Fitting a nanobody to an aromatic and acidic site on a SUKH-3 protein

A surface that mixes aromatic rings with carboxylates makes competing demands: a binder must cover the rings without stranding charged groups away from water. The SUKH-3 domain-containing protein from Hymenobacter poses this problem to a nanobody. The structures here are modeled, and every effect on binding is a prediction drawn from them rather than a measurement.

Target sequence: MQEIPNSALGCRFSPLTEDCLRKAGWHAGRKVLTLKYRAYLSFYERYSWFPEVAAFLGEFGDLTIKFKQDEGGSDTLNTHACDASAGVDVSWIQEDYARRIGHSQFCVIGTAFSNHLLLFMDGAGRVYGGFDDYLCYIAEDGTKAIERICTNQPVQEIS

Starting nanobody: QVQLVQSGGGLVQAGGSLRLSCAASVRLSDILLMGWYRQAPGKQRELVADINRNGIPYYADSGKGRFTISRDNAKNTVYLQMNRLKPEDTAVYYCHALVHNPSLELAWGQGTQVTVSS

Predicted complex (target, then binder):
Amino acid sequence: MQEIPNSALGCRFSPLTEDCLRKAGWHAGRKVLTLKYRAYLSFYERYSWFPEVAAFLGEFGDLTIKFKQDEGGSDTLNTHACDASAGVDVSWIQEDYARRIGHSQFCVIGTAFSNHLLLFMDGAGRVYGGFDDYLCYIAEDGTKAIERICTNQPVQEIS
Amino acid sequence: QVQLVQSGGGLVQAGGSLRLSCAASVRLSDILLMGWYRQAPGKQRELVADINRNGIPYYADSGKGRFTISRDNAKNTVYLQMNRLKPEDTAVYYCHALVHNPSLELAWGQGTQVTVSS
């Protein structure tokens, strides 16, 4: 007998990830105003602004999501995107990471792993992670990125 | 899962020095970032220093100029040399490491007490 994963049943999140989200203050139908994100990220920090980023931050912005690692402690996924952007230089993303990914259309959306890994999204909604010279592809959209980080799924390093 | 085993620490008079060690169960080349947080009683855990996989260190203001972080790839060990210690450096010091293999993981050591008497 095959088990059908939650994603095949139309659920966006596994029960474990949904519990992490709800404990962080998320609920289905959550909406926050995105004008502050656009003002800071696009006009002040000069990131590209996309409908995908607006949709993601409008539902998931300003959360500190705690998740368990396999045999021990917990860690965090942080969607305070303005705070995340304030800690990095936009030109670093647009120069090194953009060259390795092959385009330069990104916006910061948060951090992960005690704020060590920068999270950013492109115009297609794809989510990447970066830390100094380390760069990885995480998921094809923000919902899948949350699920994969919270459930410790593999990521693909970009050389 | 990556294991971090700490050693060093103890009691020292103000102005003294200590060296903390943290040995990893994986090669340091597989570790993106390794370093130290500390936590004093009743306070939040705060970053002290870390060093990335290219050997570039970062120091929080509290220890800048007094602390030095270094790596020994042959021993899979990172060291924190703490000089001119002050009573406010008293804390439990935790080693940490960010690893990719094949998922991302942030690992923590067991903690080492550092006590600086006046």
């Amino acid at each position: 007998m095959q088990e059908i994963p939650n994603s095949a049943l139309g659920c966006r999140f596994s029960p474990l990830t949904e519990d992490c989200l709800r404990k962080a203050g998320w609920h289905a139908g959550r909406k926050v105003l995105t004008l502050k994100y656009r003002a800071y990220l696009s006009f002040y920090e000069r990131y590209s602004w996309f409908p995908e980023v607006a949709a993601f931050l409008g539902e998931f912005g300003d959360l500190t999501i705690k998740f368990k690692q396999d045999e021990g402690g917990s860690d965090t996924l942080n969607t305070h995107a303005c705070d995340a952007s304030a800690g990095v230089d936009v030109s670093w993303i647009q120069e090194d990471y953009a060259r390795r990914i092959g385009h330069s259309q990104f916006c910061v959306i948060g951090t992960a792993f005690s704020n060590h890994l920068l999270l950013f999204m492109d115009g297609a909604g794809r989510v990447y992670g970066g830390f100094d010279d380390y760069l990885c592809y995480i998921a094809e959209d923000g919902t899948k990125a949350i699920e994969r980080i919270c459930t410790n799924q593999p990521v693909q390093e970009i050389s | 899962q990556v294991q971090l085993v700490q050693s060093g620490g103890g009691l020292v008079q103000a102005g003294g020095s200590l060296r903390l060690s943290c040995a990893a169960s994986v090669r340091l080349s597989d570790i993106l970032l390794m370093g130290w947080y500390r936590q004093a009683p009743g306070k939040q855990r705060e970053l002290v220093a870390d060093i990335n996989r290219n050997g570039i260190p970062y120091y929080a203001d509290s220890g800048k100029g007094r602390f030095t972080i270094s790596r020994d790839n042959a021993k899979n060990t990172v060291y924190l040399q703490m000089n001119r210690l002050k009573p406010e450096d008293t804390a439990v010091y935790y080693c940490h490491a960010l690893v990719h293999n094949p998922s991302l993981e942030l690992a923590w050591g067991q903690g080492t007490q550092v006590t600086v008497s006046s």

Numbering is sequential along each chain, not by an antibody scheme. The target offers the rings of F113, H116, F131 and Y134, the polar Q69, the nonpolar V155, and the acids E71, D75, D132, D133 and E157. All changes are in the binder, and each variant is built on the current lead, the best design so far.

The first variant is L33M+L106V. Binder L33, in CDR1, rests on target H116 and F131. L106, in CDR3, lies against target D75, F113 and H116, its backbone hydrogen-bonded to Q69. Relative to the starting design, the variant is predicted to bind better, and it becomes the current lead. Methionine keeps the same partners, while valine lets go of H116. Binder L98 gains target F131, suggesting more favorable packing, though neither change can claim sole credit.

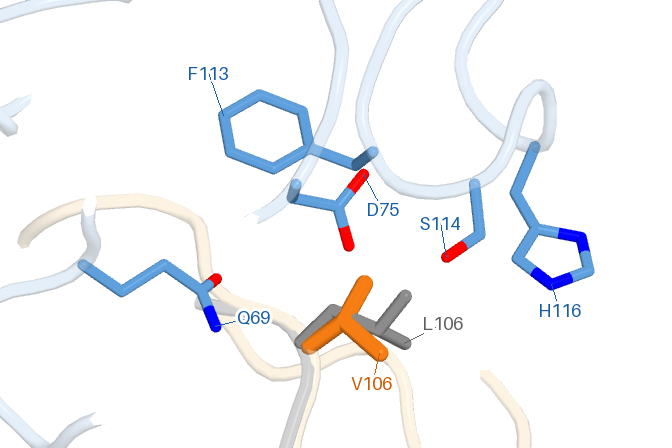
L106V beside target Q69, D75, F113, S114 and H116, with the old side chain gray, the new one orange and target residues blue. Each close-up shows one of several predicted models, with close polar atoms joined by dashes; the discussion ignores those that don't recur across predictions.

In R53V+E105W, the outgoing CDR2 arginine forms salt bridges with target D133 and E157 and leans on Y134. The CDR3 glutamate only grazes target Q69, E71 and F113. In terms of predicted binding, the pair makes the binder far inferior to the current lead. No reliable bound structure emerges. Lost charge pairing or the bulk of tryptophan could be responsible.

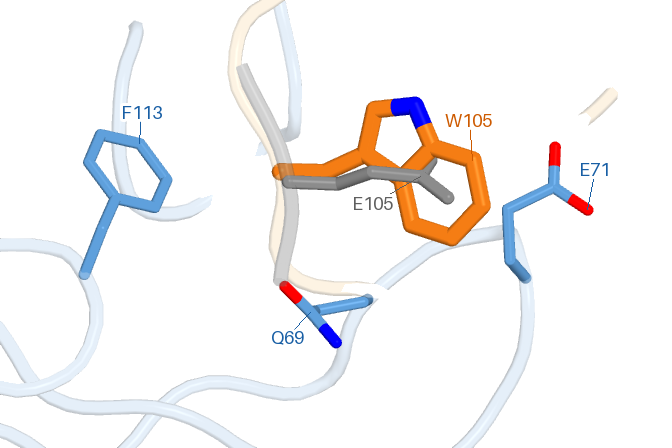
E105W with target Q69, E71 and F113.

H100Q+E105Q alters that same glutamate and a CDR3 histidine that packs and hydrogen-bonds with target Y134 and V155. Given these changes, the model would expect improved binding, and both are carried forward. Binder Q105 settles against target E71, and framework Y37 gains a hydrogen bond to target H116, but Q100 makes little contact and binder P102 releases target P154 and V155. Removing a negative charge near E71 may outweigh those losses.

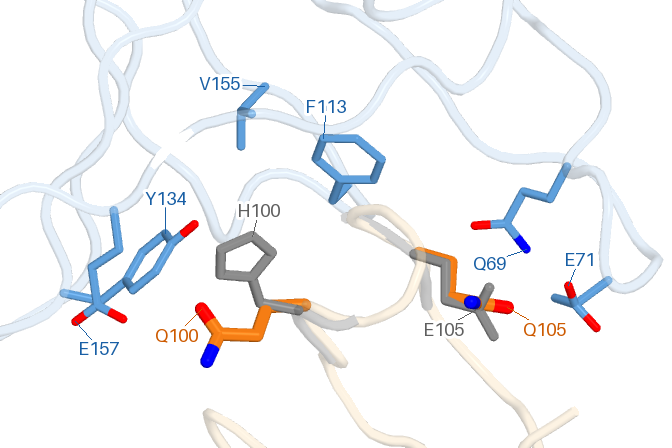
H100Q and E105Q among target Q69, E71, F113, Y134, V155 and E157.

P102G+V106L replaces a CDR3 proline now just brushing target E71 and P154, and the valine lying on target D75 and F113. All told, this variant is predicted to bind more weakly. Glycine makes a backbone hydrogen bond with target V155, and leucine reaches H116. However, binder H96 and L98 lose their packing on target H116 and F131 respectively, which may cost more.

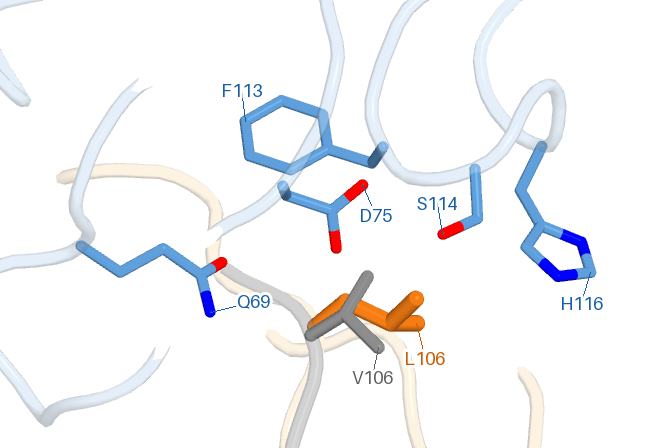
V106L with target Q69, D75, F113, S114 and H116.

Q105R+V106L exchanges the glutamine resting on target E71 and the valine beside it on D75 and F113. Relative to the current lead, it is expected to bind much worse. Arginine forms a salt bridge with E71, yet leucine again touches target H116 as binder H96 loses hold of that ring. The added ion pair apparently cannot compensate.

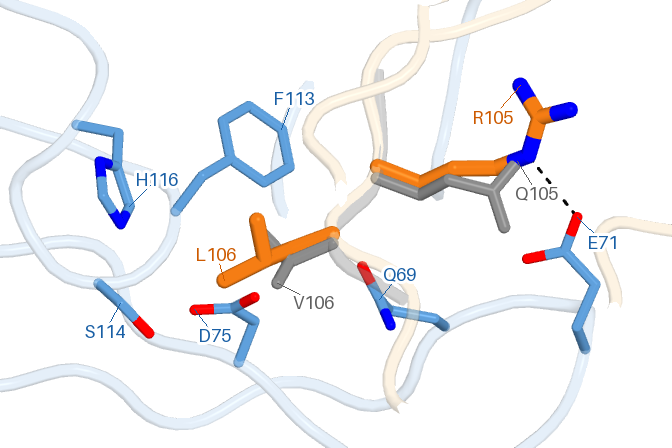
V106L and Q105R among target Q69, E71, D75, F113, S114 and H116.

L32Y+V106I enlarges the CDR1 leucine on target Y134 and the valine on target D75 and F113. In computed binding, the combination is far inferior to the current lead. Tyrosine keeps Y134, but isoleucine loses D75, and binder R53 and L98 come off target Y134 and F131 respectively. Extra bulk at either position may unsettle its neighbors.

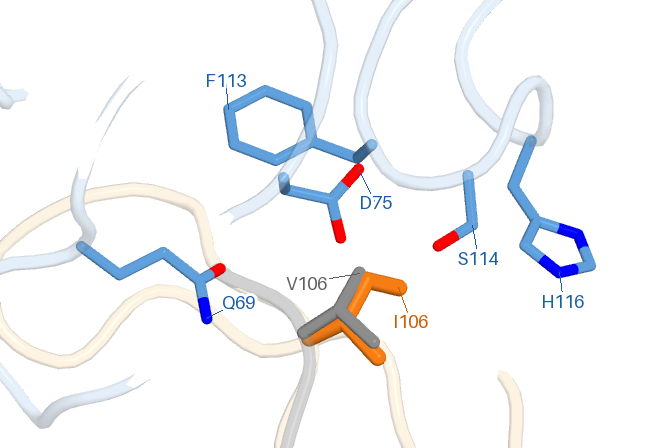
V106I with target Q69, D75, F113, S114 and H116.

V106L alone lengthens the side chain touching target D75 and F113 by one carbon. Given this change, the model would expect greatly diminished binding. Leucine adds target H116, while binder H96 loses that ring and L98 loses target F131. H96 suffers in all three V106L variants, suggesting that leucine intrudes where the more compact valine leaves room.

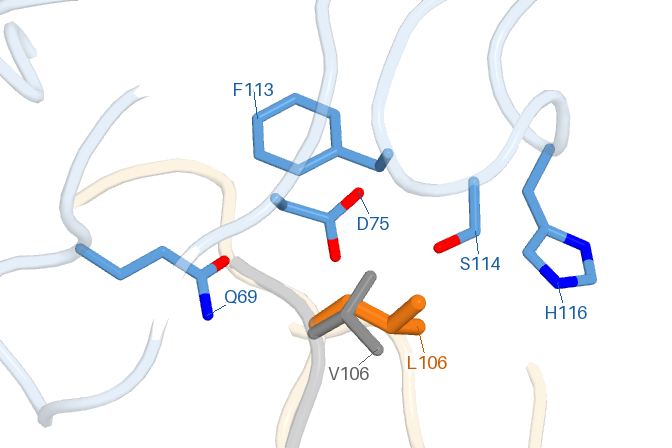
The single change V106L beside target Q69, D75, F113, S114 and H116.

N54Y+V106N replaces a CDR2 asparagine hydrogen-bonded to target D133, along with the valine on target D75 and F113. All told, the variant is expected to bind far more weakly. The model cannot place it with confidence, so no contacts explain the result, although a polar amide may be a poor partner for F113.

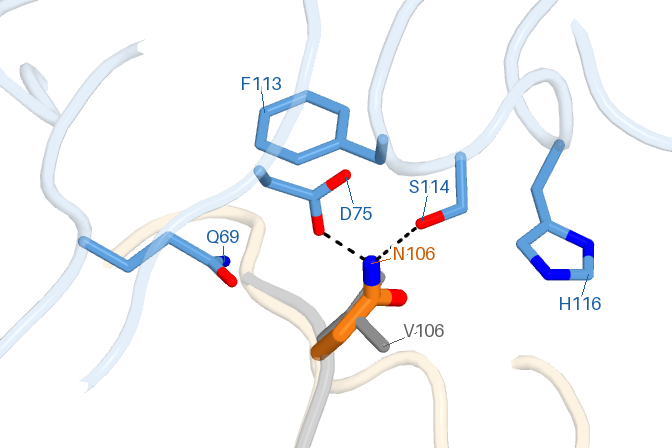
V106N with target Q69, D75, F113, S114 and H116.

N54Y by itself puts a phenol in place of the amide bonded to target D133. Relative to the current lead, it is predicted to bind worse. Tyrosine both hydrogen-bonds to and rests on D133, but binder Y37 loses its bond to target H116 and R53 leaves target Y134. The ring may disturb the wider fit. This milder setback suggests that V106N contributed to the preceding one.

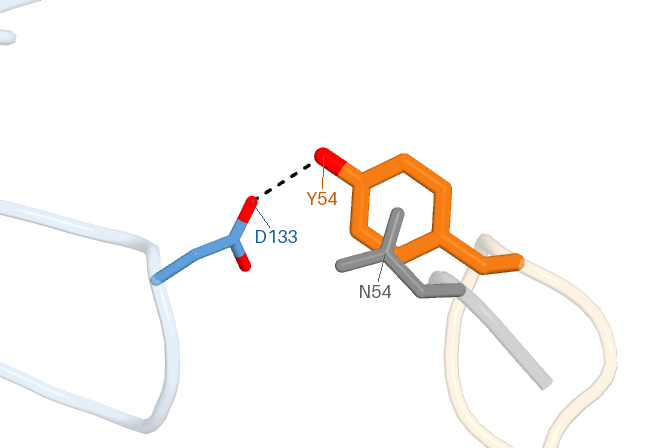
N54Y with target D133.

L98I+P102W changes the CDR3 leucine spanning target F113 and F131, and the proline skimming target E71 and P154. As a binder, the result is expected to be far inferior to the current lead. Its placement is too uncertain to give contacts. Branching nearer the backbone, or exchanging a rigid proline for a large ring, might reshape the loop.

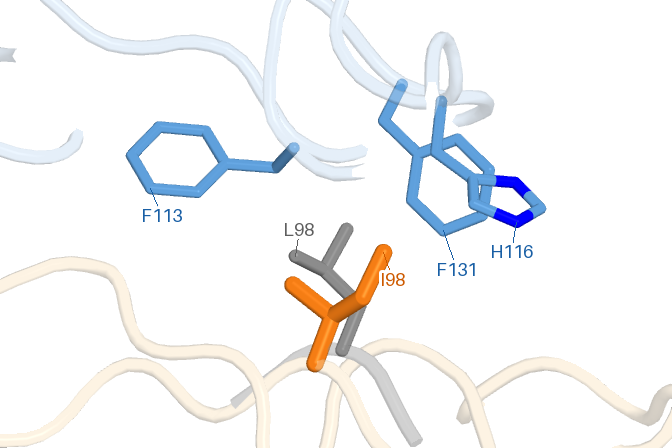
L98I with target F113, H116 and F131.

M33K introduces a positive charge where the CDR1 methionine lies on target H116 and F131. Given this change, the model would expect greatly improved binding, and the variant becomes the current lead. Lysine keeps both rings and adds a hydrogen bond to H116. Binder L32 gains target F131 and Q100 bonds to target Y134, although R53 retains only its salt bridge to target E157. Lysine likely suits because its hydrocarbon stem packs like methionine while its tip supplies a donor near an acidic surface.

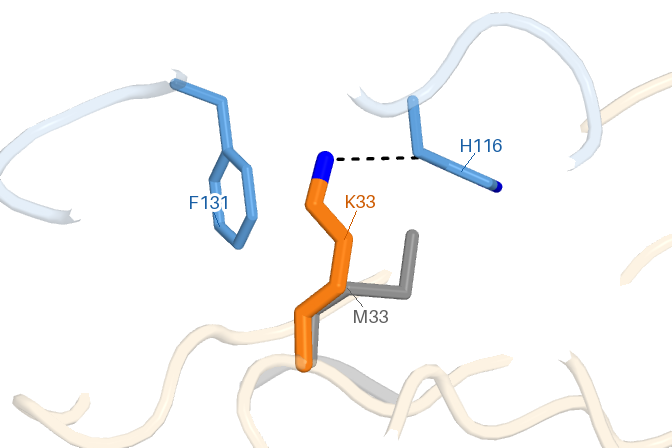
M33K with target H116 and F131.

L32F+R53K replaces the leucine now on target F131 and Y134 and the arginine paired with target E157. All told, this variant is predicted to bind far more weakly. Phenylalanine keeps both rings, but K53 finds no lasting partner, and binder K33 and N54 lose their hydrogen bonds to target H116 and D133. Charge alone may not replace arginine's reach, though the larger F32 could share the blame.

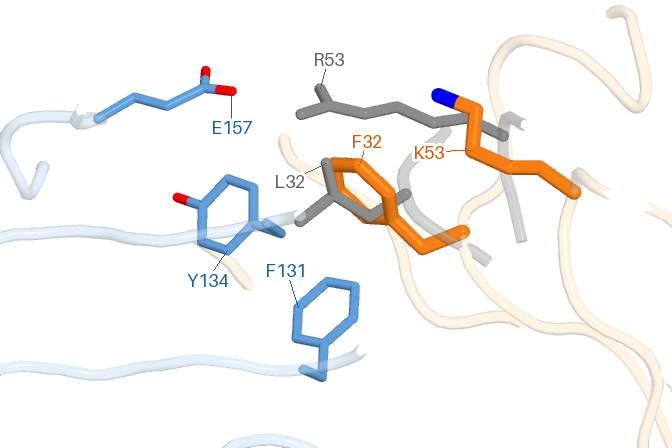
L32F and R53K with target F131, Y134 and E157.

D50N+R53L neutralizes two CDR2 residues, an aspartate at the fringe of target H116 and the arginine bridging to target E157. Relative to the current lead, its predicted binding is much worse. N50 stays peripheral and L53 makes no sustained contact. Binder K33 and Q100 also lose hydrogen bonds to target H116 and E157, so the harm may spread through the polar network.

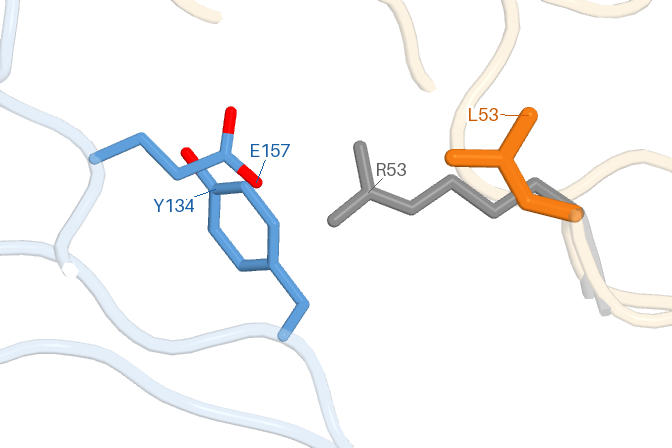
R53L with target Y134 and E157.

N54G+L98I removes the amide bonded to target D133 and reshapes the leucine on target F113 and F131. In terms of modeled binding, this leaves the nanobody far inferior to the current lead. It shifts on the target, with glycine disengaged and isoleucine trading F113 for H116. Either lost anchor could account for the movement.

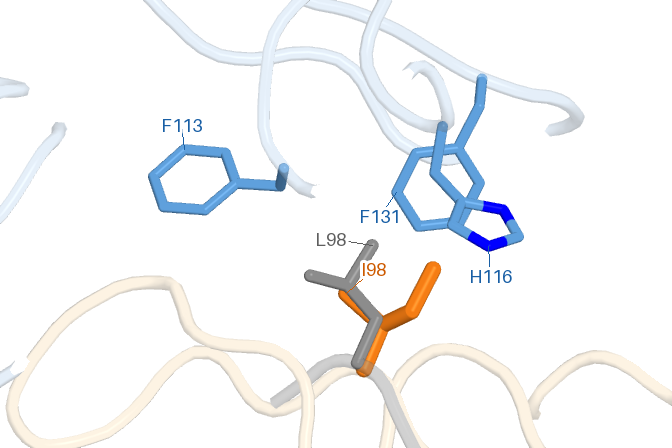
L98I beside target F113, H116 and F131.

N54Q+L98A lengthens the amide facing target D133 and trims the leucine covering target F113 and F131. Given this pair, the model would expect sharply diminished binding. No dependable complex results. Alanine is plausibly too short to span the rings, but its effect cannot be separated from that of glutamine.

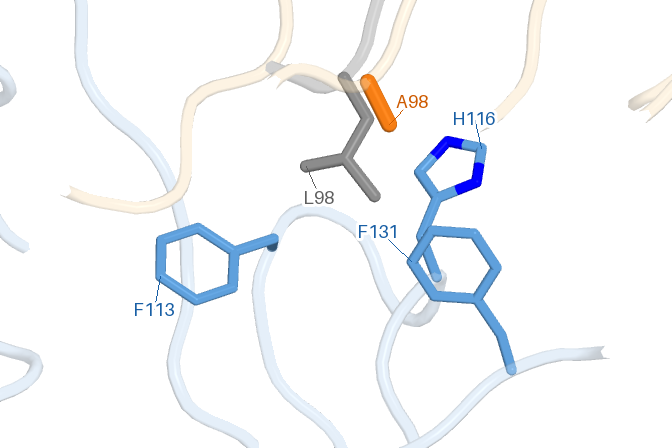
L98A with target F113, H116 and F131.

L32G+L104I strips away the leucine on target F131 and Y134 and alters the CDR3 leucine on target F113 and V155. All told, the variant is expected to bind far more weakly. Isoleucine adds target L117 and Y134, but glycine scarcely reaches F131, and binder Q100 loses its hydrogen bonds to target Y134 and E157. Uncovering the rings may cost more than the new packing repays.

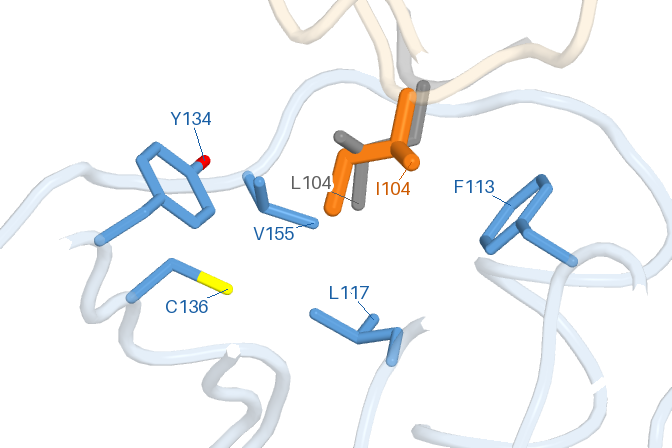
L104I with target F113, L117, Y134, C136 and V155.

The best design overall carries L33K+H100Q+E105Q+L106V. It is predicted to bind far better than the starting nanobody, and its interface is modeled with confidence.

Final nanobody: QVQLVQSGGGLVQAGGSLRLSCAASVRLSDILKMGWYRQAPGKQRELVADINRNGIPYYADSGKGRFTISRDNAKNTVYLQMNRLKPEDTAVYYCHALVQNPSLQVAWGQGTQVTVSS

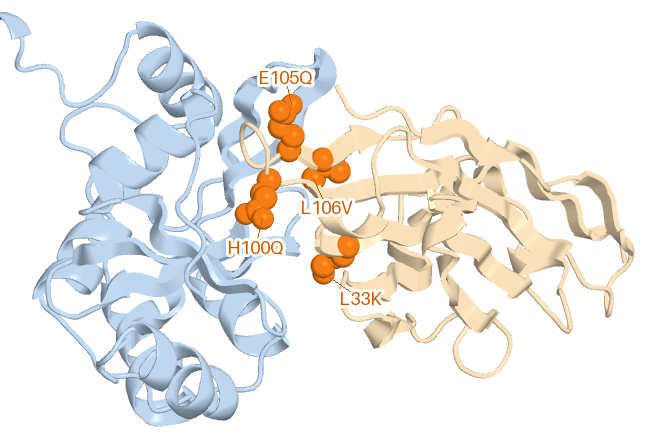
The final complex, with the target pale blue, the binder pale orange and side chains that differ from the start as orange spheres.

The predictions favor aliphatic cover for this target's rings: binder L32 on F131 and Y134, L98 on F113 and F131, L104 on F113 and V155, and a compact V106 on F113, its backbone bonded to Q69. Target H116 appears best served by binder K33, which both packs and hydrogen-bonds, supported by Y37, L47 and H96.

For the acids, the predictions favor binder R53 and Q100 at target E157, N52 and N54 at D132 and D133, and a neutral Q105 beside E71. They argue most directly against leucine at binder position 106 and tyrosine at 54. Replacing L32, R53 or L98 also looks unfavorable, though each is changed only alongside another residue. Throughout, an added contact seems worth little if it displaces those already in place.